The target was the UPF0235 protein KN64_06720 from Sulfurovaceae, or possibly one domain of it: MFYSIEQENVTIFIKTQPMASKNEWCGCYGASAIKVRVSAPAVEGSANKELIVFIAKSFKVPKSSVMIESGKSSKLKKVTFPLSEKFQAFVKEMNNGECV

The starting binder was an antibody Fv: VH: EVQLQESGPSLVKPSQTLSLTCSVTGDSVSLGVWSWIRKFPGNKLEYMGYINNSGKTYYHPSLKSRISITRDTSKNQYYLQLNSVTTEDTATYYCASALRLVWGAGTTVTVSS VL: DIVLTQSPATLSVTPGDSVSLSCRASQSVRSKLHWYQQKSHESPRLLIKYADELLSGIPSRFSGSGSGTDFTLSINSVETEDFGMYFCQQAYGDPSTFGGGTKLEIK

Predicted starting complex, target first:
């Protein structure tokens, strides 16, 4: 499972793939992460900023509420943001967040 | 839209188990996060715990030995069970949706012999 | 547990006054703080979520500000319907916690 929900917060584990032509959700990376293509250079600050914007837009949450909690210098990141209806719909379409 | 309604006894004797039901309409208990909160005499609020979309629970550390939160998705209900109650458990009990940030009307439970 | 300290405990005002209610956290809760109003014999009513997001249907005289440890609920030109209890809640740490409340009462 690539996510957990605690109280009002989502924690998601993301494997980033920078240098992509567009931002997109690509499905599971291993058993416990989701792969995301990021339209930004493979430079820590650039890819992280683009990832935050993409998550905020995808789940309709404020950009300031999206936090990279760990892995800022890694392609495997722990990210948090508020629970939203858009996220609930996204997870449902992604096999309820189960990685197989 | 989403509505939550608590039901259960208004009086429970010390050492017994308090059992409450939250009936939910307008949303599915299989989605989001569903909480129990209580308000003591004197207006102090305590977050008791929750059950999330996967059925995993979190309990306040001071209650962990005697609290249980469960659900029945076929009835669209979730439940509070609080064992070994004392007079200090006298409170108004609320169920709440953490996704919608909406509370039920509350039910007052008195623990008295 | 993250302690939320609300001040003042009681605020006596005349309708038309503008007021500010304080909520201070013992450690950063970022912006994950909510403000509720509770009138006698009613359930809490959410006014503001995530520090500054005014809920639909709440009068624009209510506003919220702050982040980290210091938060403010402001009421511009208090109306008679605004008297009651106000609580803050943090949703950052587990367990979630509430402030002790501020009673807004008529002078």
């Amino acid at each position: 499972m690539f996510y957990s929900i605690e109280q009002e917060n989502v924690t998601i584990f993301i494997k980033t793939q920078p240098m992509a032509s567009k931002n997109e959700w690509c499905g599971c990376y291993g058993a416990s992460a989701i792969k995301v293509r990021v339209s930004a250079p493979a430079v820590e600050g650039s890819a992280n900023k683009e990832l935050i914007v993409f998550i905020a837009k995808s789940f309709k949450v404020p950009k300031s509420s999206v936090m990279i909690e760990s892995g800022k210098s890694s392609k495997l990141k722990k990210v948090t943001f508020p629970l939203s209806e858009k996220f609930q719909a996204f997870v449902k379409e992604m096999n309820n967040g189960e990685c197989v | 839209e989403v509505q939550l309604q608590e039901s259960g006894p208004s009086l429970v004797k010390p050492s017994q188990t308090l059992s409450l039901t939250c009936s939910v309409t307008g949303d599915s208990v299989s989605l989001g996060v569903w909480s129990w909160i209580r308000k003591f005499p004197g207006n102090k609020l305590e977050y008791m715990g929750y059950i999330n979309n996967s059925g995993k629970t979190y309990y306040h550390p001071s209650l962990k030995s005697r609290i249980s939160i469960t659900r029945d998705t076929s009835k669209n209900q979730y439940y509070l069970q609080l064992n070994s109650v004392t007079t200090e458990d006298t409170a108004t009990y609320y169920c709440a949706s953490a996704l919608r940030l909406v509370w039920g009307a509350g039910t007052t439970v008195t623990v008295s012999s | 547990d993250i302690v939320l300290t609300q001040s003042p405990a009681t605020l006596s005002v005349t309708p038309g006054d503008s007021v500010s209610l304080s909520c201070r956290a013992s450690q950063s809760v970022r912006s994950k703080l909510h403000w509720y109003q509770q009138k006698s014999h009613e359930s809490p009513r959410l006014l503001i979520k995530y520090a500054d997001e005014l809920l639909s249907g709440i009068p624009s005289r209510f506003s919220g500000s702050g982040s980290g440890t210091d938060f403010t609920l402001s009421i511009n030109s208090v109306e008679t319907e605004d008297f009651g209890m106000y609580f803050c809640q943090q949703a950052y740490g587990d367990p979630s916690t509430f402030g002790g409340g501020t009673k807004l009462e008529i002078k």

The site combined a strand running from Y3 to E6, the adjoining Q7, E8 and N9, the stretch P82 to S84, and a helix bearing E85, Q88, V91, K92 and N95. Target residues carry no prefix here, while H: and L: mark the binder's heavy and light chains, each numbered sequentially rather than by an antibody scheme. All structures and binding effects described were inferred by computation, and none was measured.

At the start, the heavy chain lay along the strand, H:L99 rested on L83 and S84, and H:R100 paired with E85. The light chain gathered around Q7, E8 and N9. Each mutant was made from the best design so far and compared with it.

H:G32A, in CDR-H1, was predicted to be tolerated, with no real gain, and was not kept. Glycine had grazed L83 and Q88, and alanine added only a slight touch on I5. Neighboring H:L31 settled against the helix, but a hydrogen bond from H:N53 to Y3 and a salt bridge from L:R30 to E69 were lost.

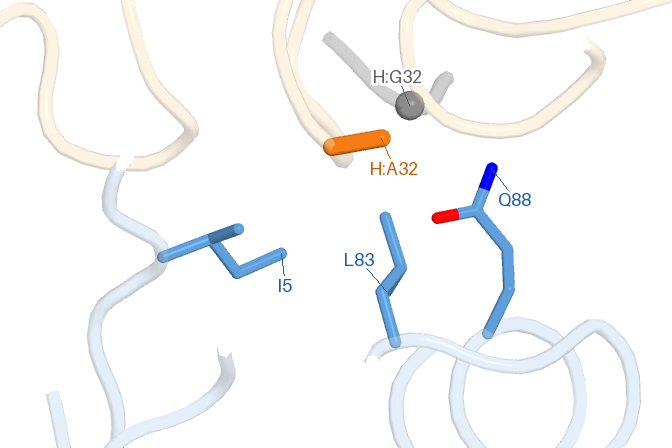
H:G32A beside target I5, L83 and Q88, with the old side chain in gray, the new one in orange and target residues in blue. Here and below, any dashes link polar atoms that lie close in one sampled model; the description keeps to bonds found in a majority of the models.

H:A98P, in CDR-H3, outperformed the starting design in silico and became the best design so far. Alanine had lain loosely by Q7 and E8, whereas proline brushed L83 and Q88 in a shifted pose. H:D27 gained a salt bridge with K92 and H:L31 packed on K92 and N96, while H:R100 let go of E85. Since proline itself made little contact, the benefit probably came from the repositioning.

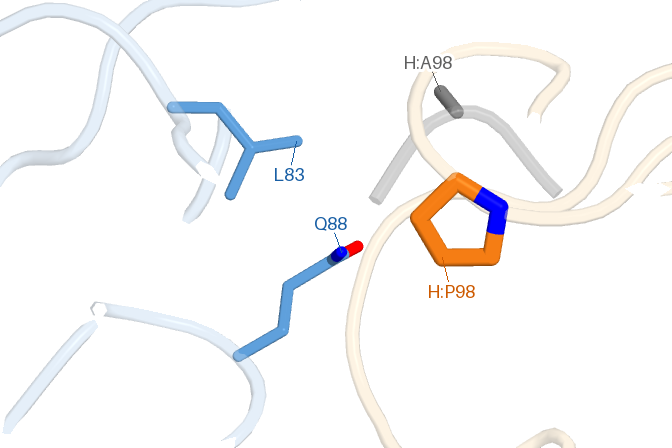
H:A98P near target L83 and Q88, with the old binder laid onto the new pose.

The combination H:Y50Q, H:L101R, L:K32L and L:E53Q was strongly disfavored by the calculation and was dropped. It yielded no reliable pose. Previously, H:Y50 had packed on Q7 and hydrogen-bonded to its backbone, H:L101 had rested on E85, and L:K32 had bonded to N9, while L:E53 had no lasting partner. Several contacts were disturbed at once, so no single change could be blamed.

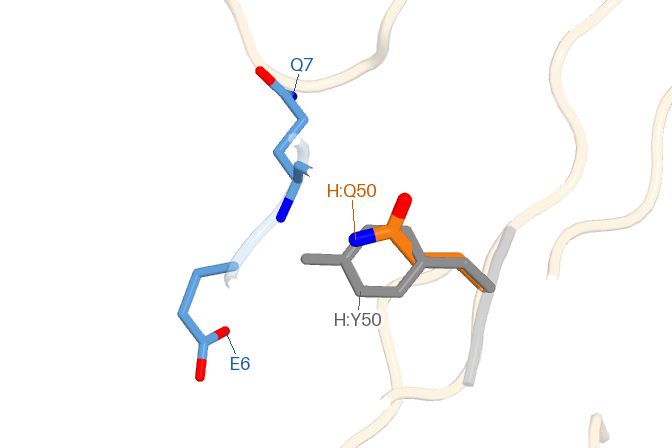
H:Y50Q beside target E6 and Q7, with the mutant laid onto the earlier design's pose.

For L:L55F, in CDR-L2, the predicted effect was negative, and leucine stayed. It had only skimmed E85, and the larger ring found no steady contact. H:R100 switched from E8 back to E85, H:L99 moved from E8 to Q88, and H:L101 lost its packing on E85. The cost seemed indirect, arising from a rearrangement of CDR-H3.

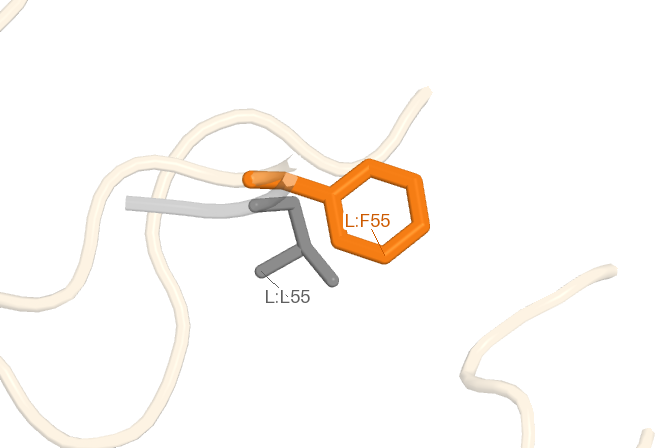
L:L55F, with the old binder laid onto the new pose and no target residue close enough to draw.

L:A91V, in CDR-L3, underperformed in silico and was set aside. Both alanine and valine packed on E8, but the mutant showed the same CDR-H3 rearrangement as L:L55F, including loss of the salt bridge between H:R100 and E8. A branched side chain may have crowded the groups surrounding that glutamate.

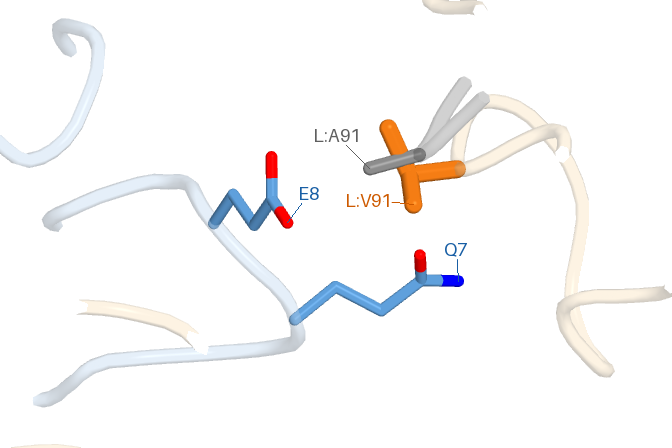
L:A91V beside target Q7 and E8.

L:K32S, in CDR-L1, was predicted to be severely damaging and was rejected. Lysine had hydrogen-bonded to N9, and serine bonded to E8 instead. H:R100 lost E8 and ended up near the like-charged K92, while L:Y50 lost its bond to the L83 backbone. A short, neutral side chain apparently could not replace a long, positive one beside this acidic patch.

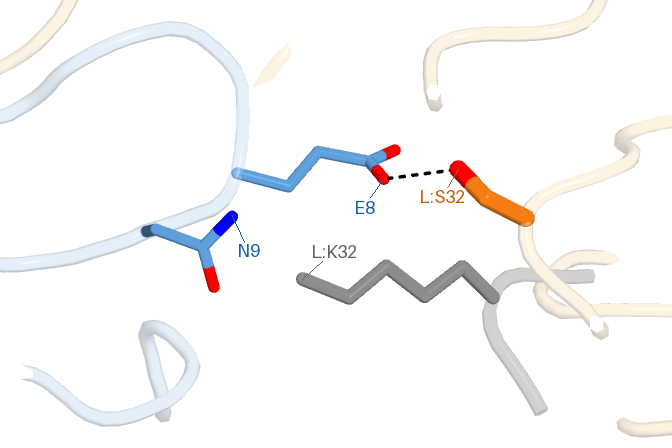
L:K32S beside target E8 and N9.

H:G32F was strongly favored by the calculation and was carried forward with H:A98P. Glycine had made only glancing contact with Y3 and I5, but phenylalanine packed against Q88, V91 and K92 on the helix. H:L31 moved from K92 and N96 to V91 and N95, and its backbone bonded to Y3. The ring probably covered valine and the nonpolar stems of glutamine and lysine, a surface that alanine had been too small to engage in the starting design.

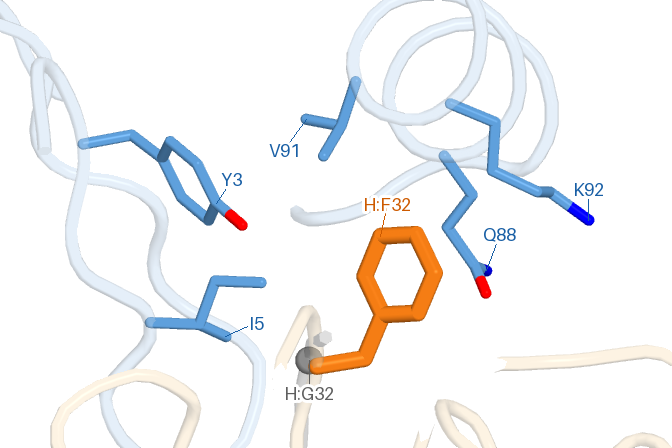
H:G32F among target Y3, I5, Q88, V91 and K92.

Together, H:V33D, H:N53T, H:L99S and L:G93N underperformed by a wide margin in silico and were discarded. The mutant could not be placed with confidence. H:V33 had packed on I5, H:L99 on E8, L83 and S84, and H:N53 had bonded to the backbone of Y3 and I5, while L:G93 only brushed Q7. Putting polar groups against I5 and L83 was a plausible cause, although the changes were not separated.

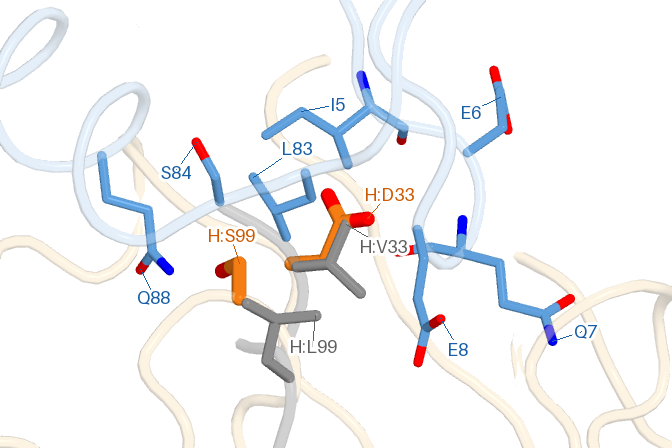
H:L99S and H:V33D near target I5 to E8, L83, S84 and Q88, with the mutant laid onto the earlier design's pose.

The framework change L:K49L was predicted to be neutral, so lysine remained. Its salt bridge with E85 disappeared, and leucine made no lasting contact. That ion pair seemed to contribute little, as is common when water competes for both charges.

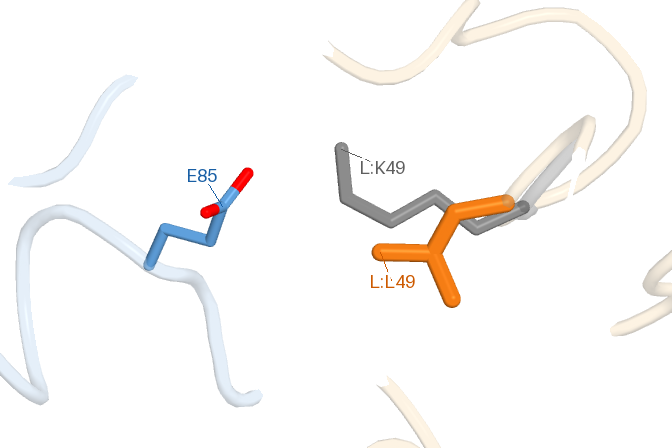
L:K49L beside target E85.

The predicted effect of H:Y50H, in CDR-H2, was strongly negative, and tyrosine was retained. It had packed on E6 and Q7 and bonded to the Q7 backbone, whereas histidine scarcely reached E6. L:A91 also lost its packing on Q7, and new hydrogen bonds from L:K32 did not compensate. The position appeared to need tyrosine's broad ring and far-reaching hydroxyl.

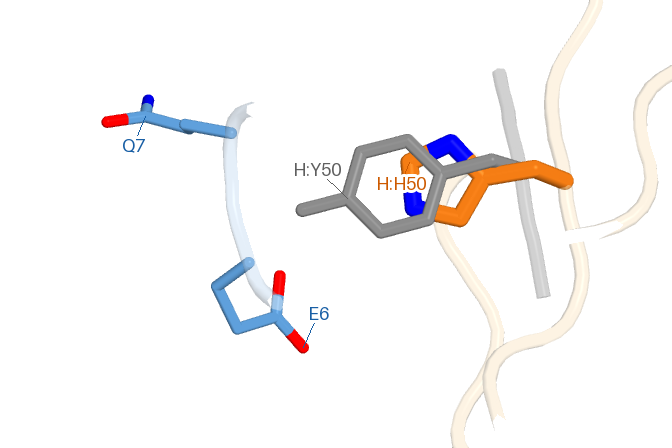
H:Y50H beside target E6 and Q7.

H:D27N, in CDR-H1, performed on a par with the best design so far in silico and was not adopted. Aspartate had only a marginal contact with K92 in this design, and asparagine lay just as loosely by Q88 and K92. The charge seemed dispensable here.

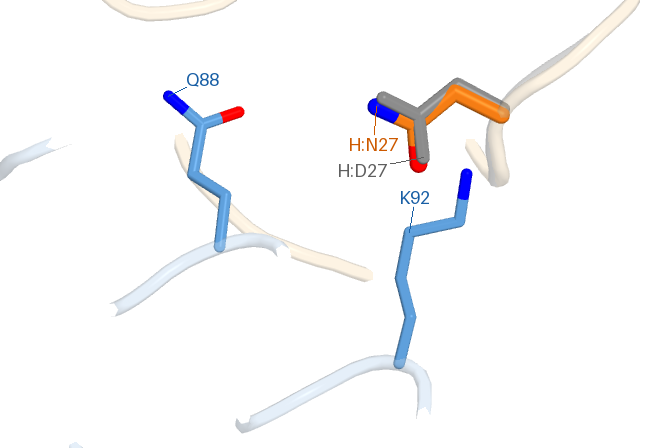
H:D27N near target Q88 and K92.

The calculation was indifferent to H:S30N, and serine stayed. Its faint contact with M1 vanished, and asparagine found no partner. H:F32 gained packing on I5, while H:L31 lost its contacts with Y3 and N95, an exchange that apparently balanced out.

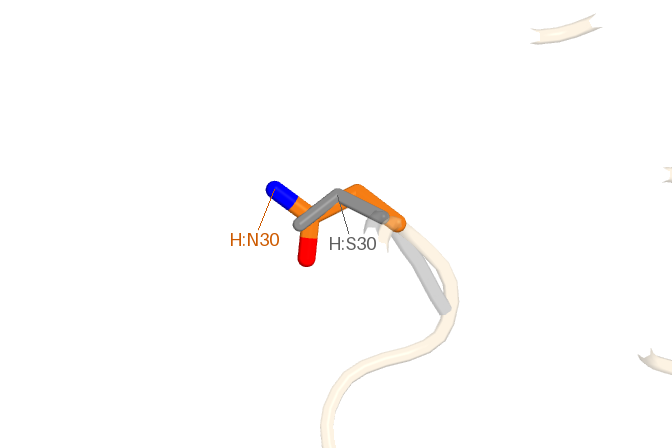
H:S30N, with no target residue close enough to draw.

The combination H:S28D, L:K32R, L:L54R and L:D94R was predicted to be advantageous, and all four changes joined the best design so far. At L:32, lysine had by then only grazed N9, but arginine bonded to it, formed a salt bridge with E8 and packed on E8 and P82. At L:94, an aspartate without a steady partner gave way to an arginine that paired with E6 and lay against Q7. H:Y50 and H:N52 also gained hydrogen bonds to E6.

H:D28 merely brushed N95, and L:54 stayed out of contact. Matching positive charges to the two glutamates was the likeliest explanation, but no change was tested alone.

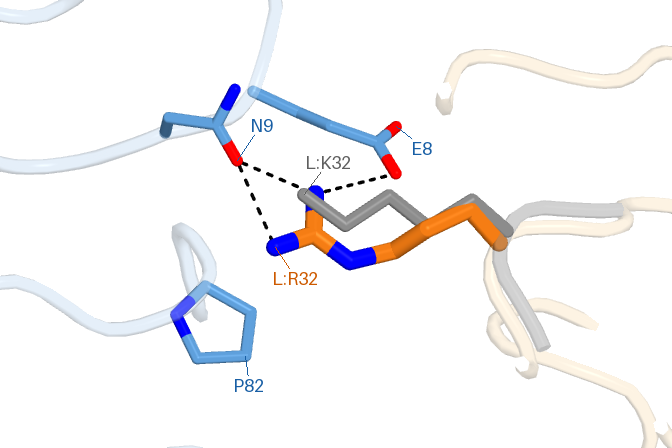
L:K32R beside target E8, N9 and P82.

H:P98S left the predicted outcome essentially unchanged, and proline was kept. Proline had come to pack on Q88, while serine only skimmed L83 and Q88. Whatever proline had contributed earlier, its ring no longer seemed necessary in this more developed interface.

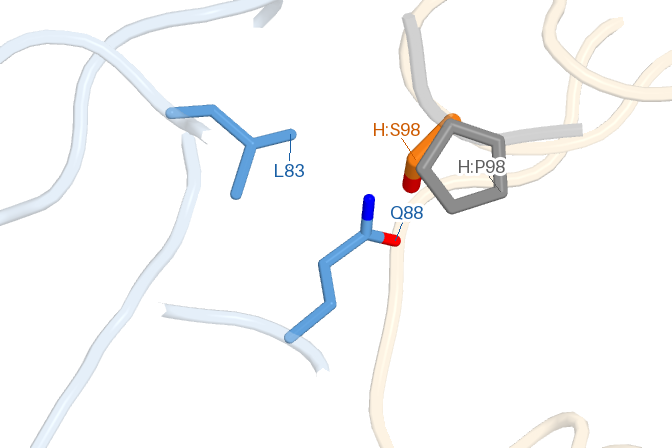
H:P98S near target L83 and Q88.

L:H34R, in CDR-L1, was heavily disfavored by the calculation and was rejected. Histidine's hydrogen bond to E8 became a salt bridge, but L:R32 lost both its salt bridge and its packing there, and L:Y50 lost its packing on E8 too. The new arginine seemed to compete for a glutamate that was already well supplied with partners.

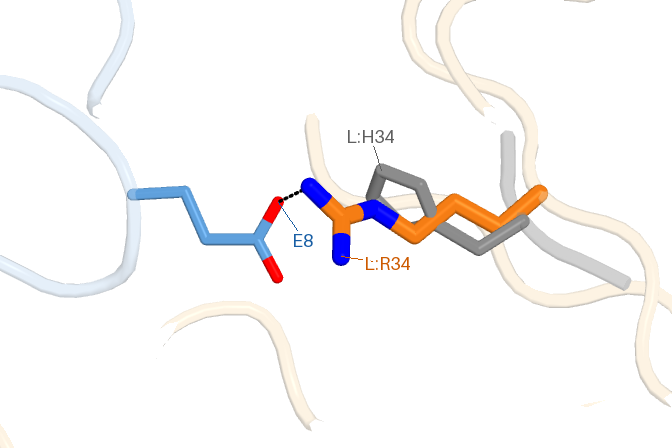
L:H34R beside target E8.

H:D27F, H:Y50S, L:R32G and L:G93N together were predicted to be highly damaging and were not kept. The binder adopted a different pose. H:27 traded a salt bridge with K92 for packing on C26, and L:93 went from bonding with Q7 to bonding with K92. The small residues at H:50 and L:32 abandoned E6 to N9 and only grazed G97 and A89, respectively. Losing those two large side chains may have released the original pose, in keeping with the earlier single changes at both positions.

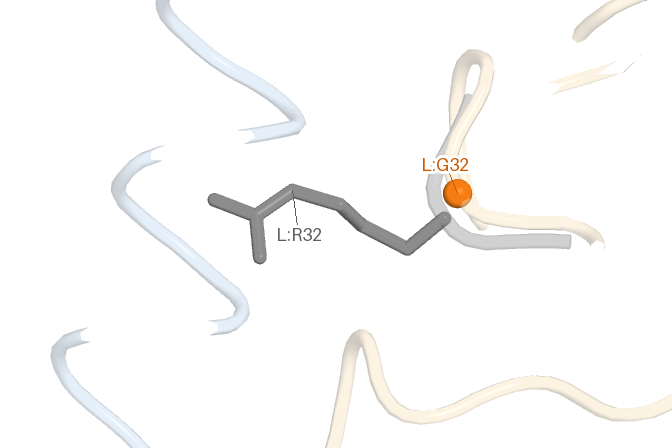
L:R32G, with the old binder laid onto the new pose and no target residue close enough to draw.

The reversion H:F32G greatly underperformed in silico, so phenylalanine stayed. Packing on Q88, V91 and K92 gave way to faint contacts with I5 and Q88. H:L31 slid back to K92 and N96, losing Y3 and V91, and H:D27 lost its salt bridge. The ring thus appeared both to cover the helix and to position its own loop.

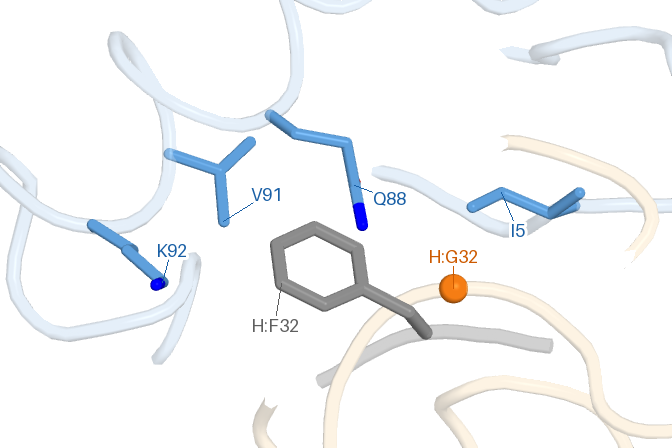
H:F32G among target I5, Q88, V91 and K92.

L:G93I, in CDR-L3, was predicted to be tolerated without benefit and was not adopted. Glycine's backbone had hydrogen-bonded to Q7, which isoleucine barely met. Neither that bond nor the added bulk seemed to matter much.

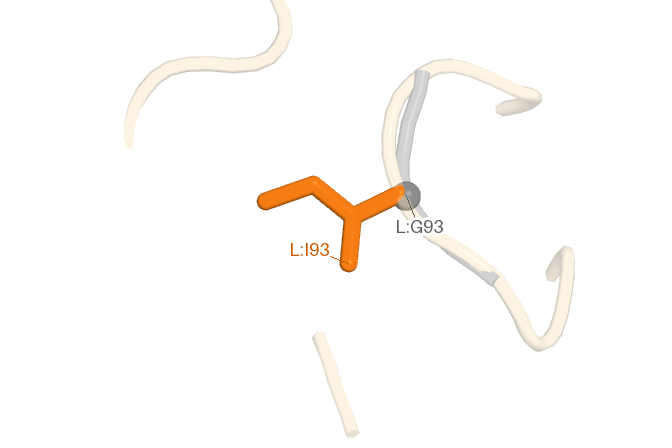
L:G93I, with no target residue close enough to draw.

The best design overall carried H:S28D, H:G32F, H:A98P, L:K32R, L:L54R and L:D94R. It far outperformed the starting design in silico, and its interface was predicted with confidence: VH: EVQLQESGPSLVKPSQTLSLTCSVTGDDVSLFVWSWIRKFPGNKLEYMGYINNSGKTYYHPSLKSRISITRDTSKNQYYLQLNSVTTEDTATYYCASPLRLVWGAGTTVTVSS VL: DIVLTQSPATLSVTPGDSVSLSCRASQSVRSRLHWYQQKSHESPRLLIKYADERLSGIPSRFSGSGSGTDFTLSINSVETEDFGMYFCQQAYGRPSTFGGGTKLEIK

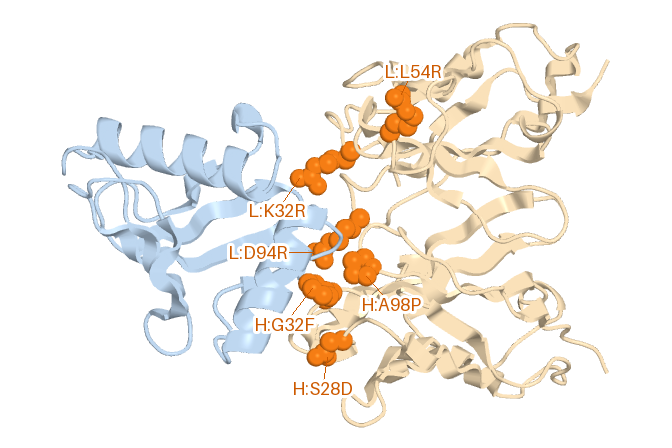
The whole final complex, with the target in pale blue, the binder in pale orange and the side chains that differ from the start as orange spheres.

The predictions favored a binder that gripped both the helix and the segment from Y3 to N9. The best-supported needs were a large nonpolar side chain at H:32, where phenylalanine covered Q88, V91 and K92, and tyrosine at H:50 against E6 and Q7. They also favored a long basic residue at L:32 beside E8 and N9, with compact neighbors, histidine at L:34 and alanine at L:91. Arginine at L:94 facing E6, nonpolar residues at H:33 and H:99, and asparagine at H:53 belonged to the preferred interface, though their evidence came only from combined changes.

H:27, H:30, H:98, L:49 and L:93 each accepted a substitute with little predicted effect. What the calculations disfavored was shrinking H:32, H:50 or L:32, enlarging L:55 or L:91, and crowding E8 with a further arginine at L:34, where a new salt bridge came at the expense of existing contacts.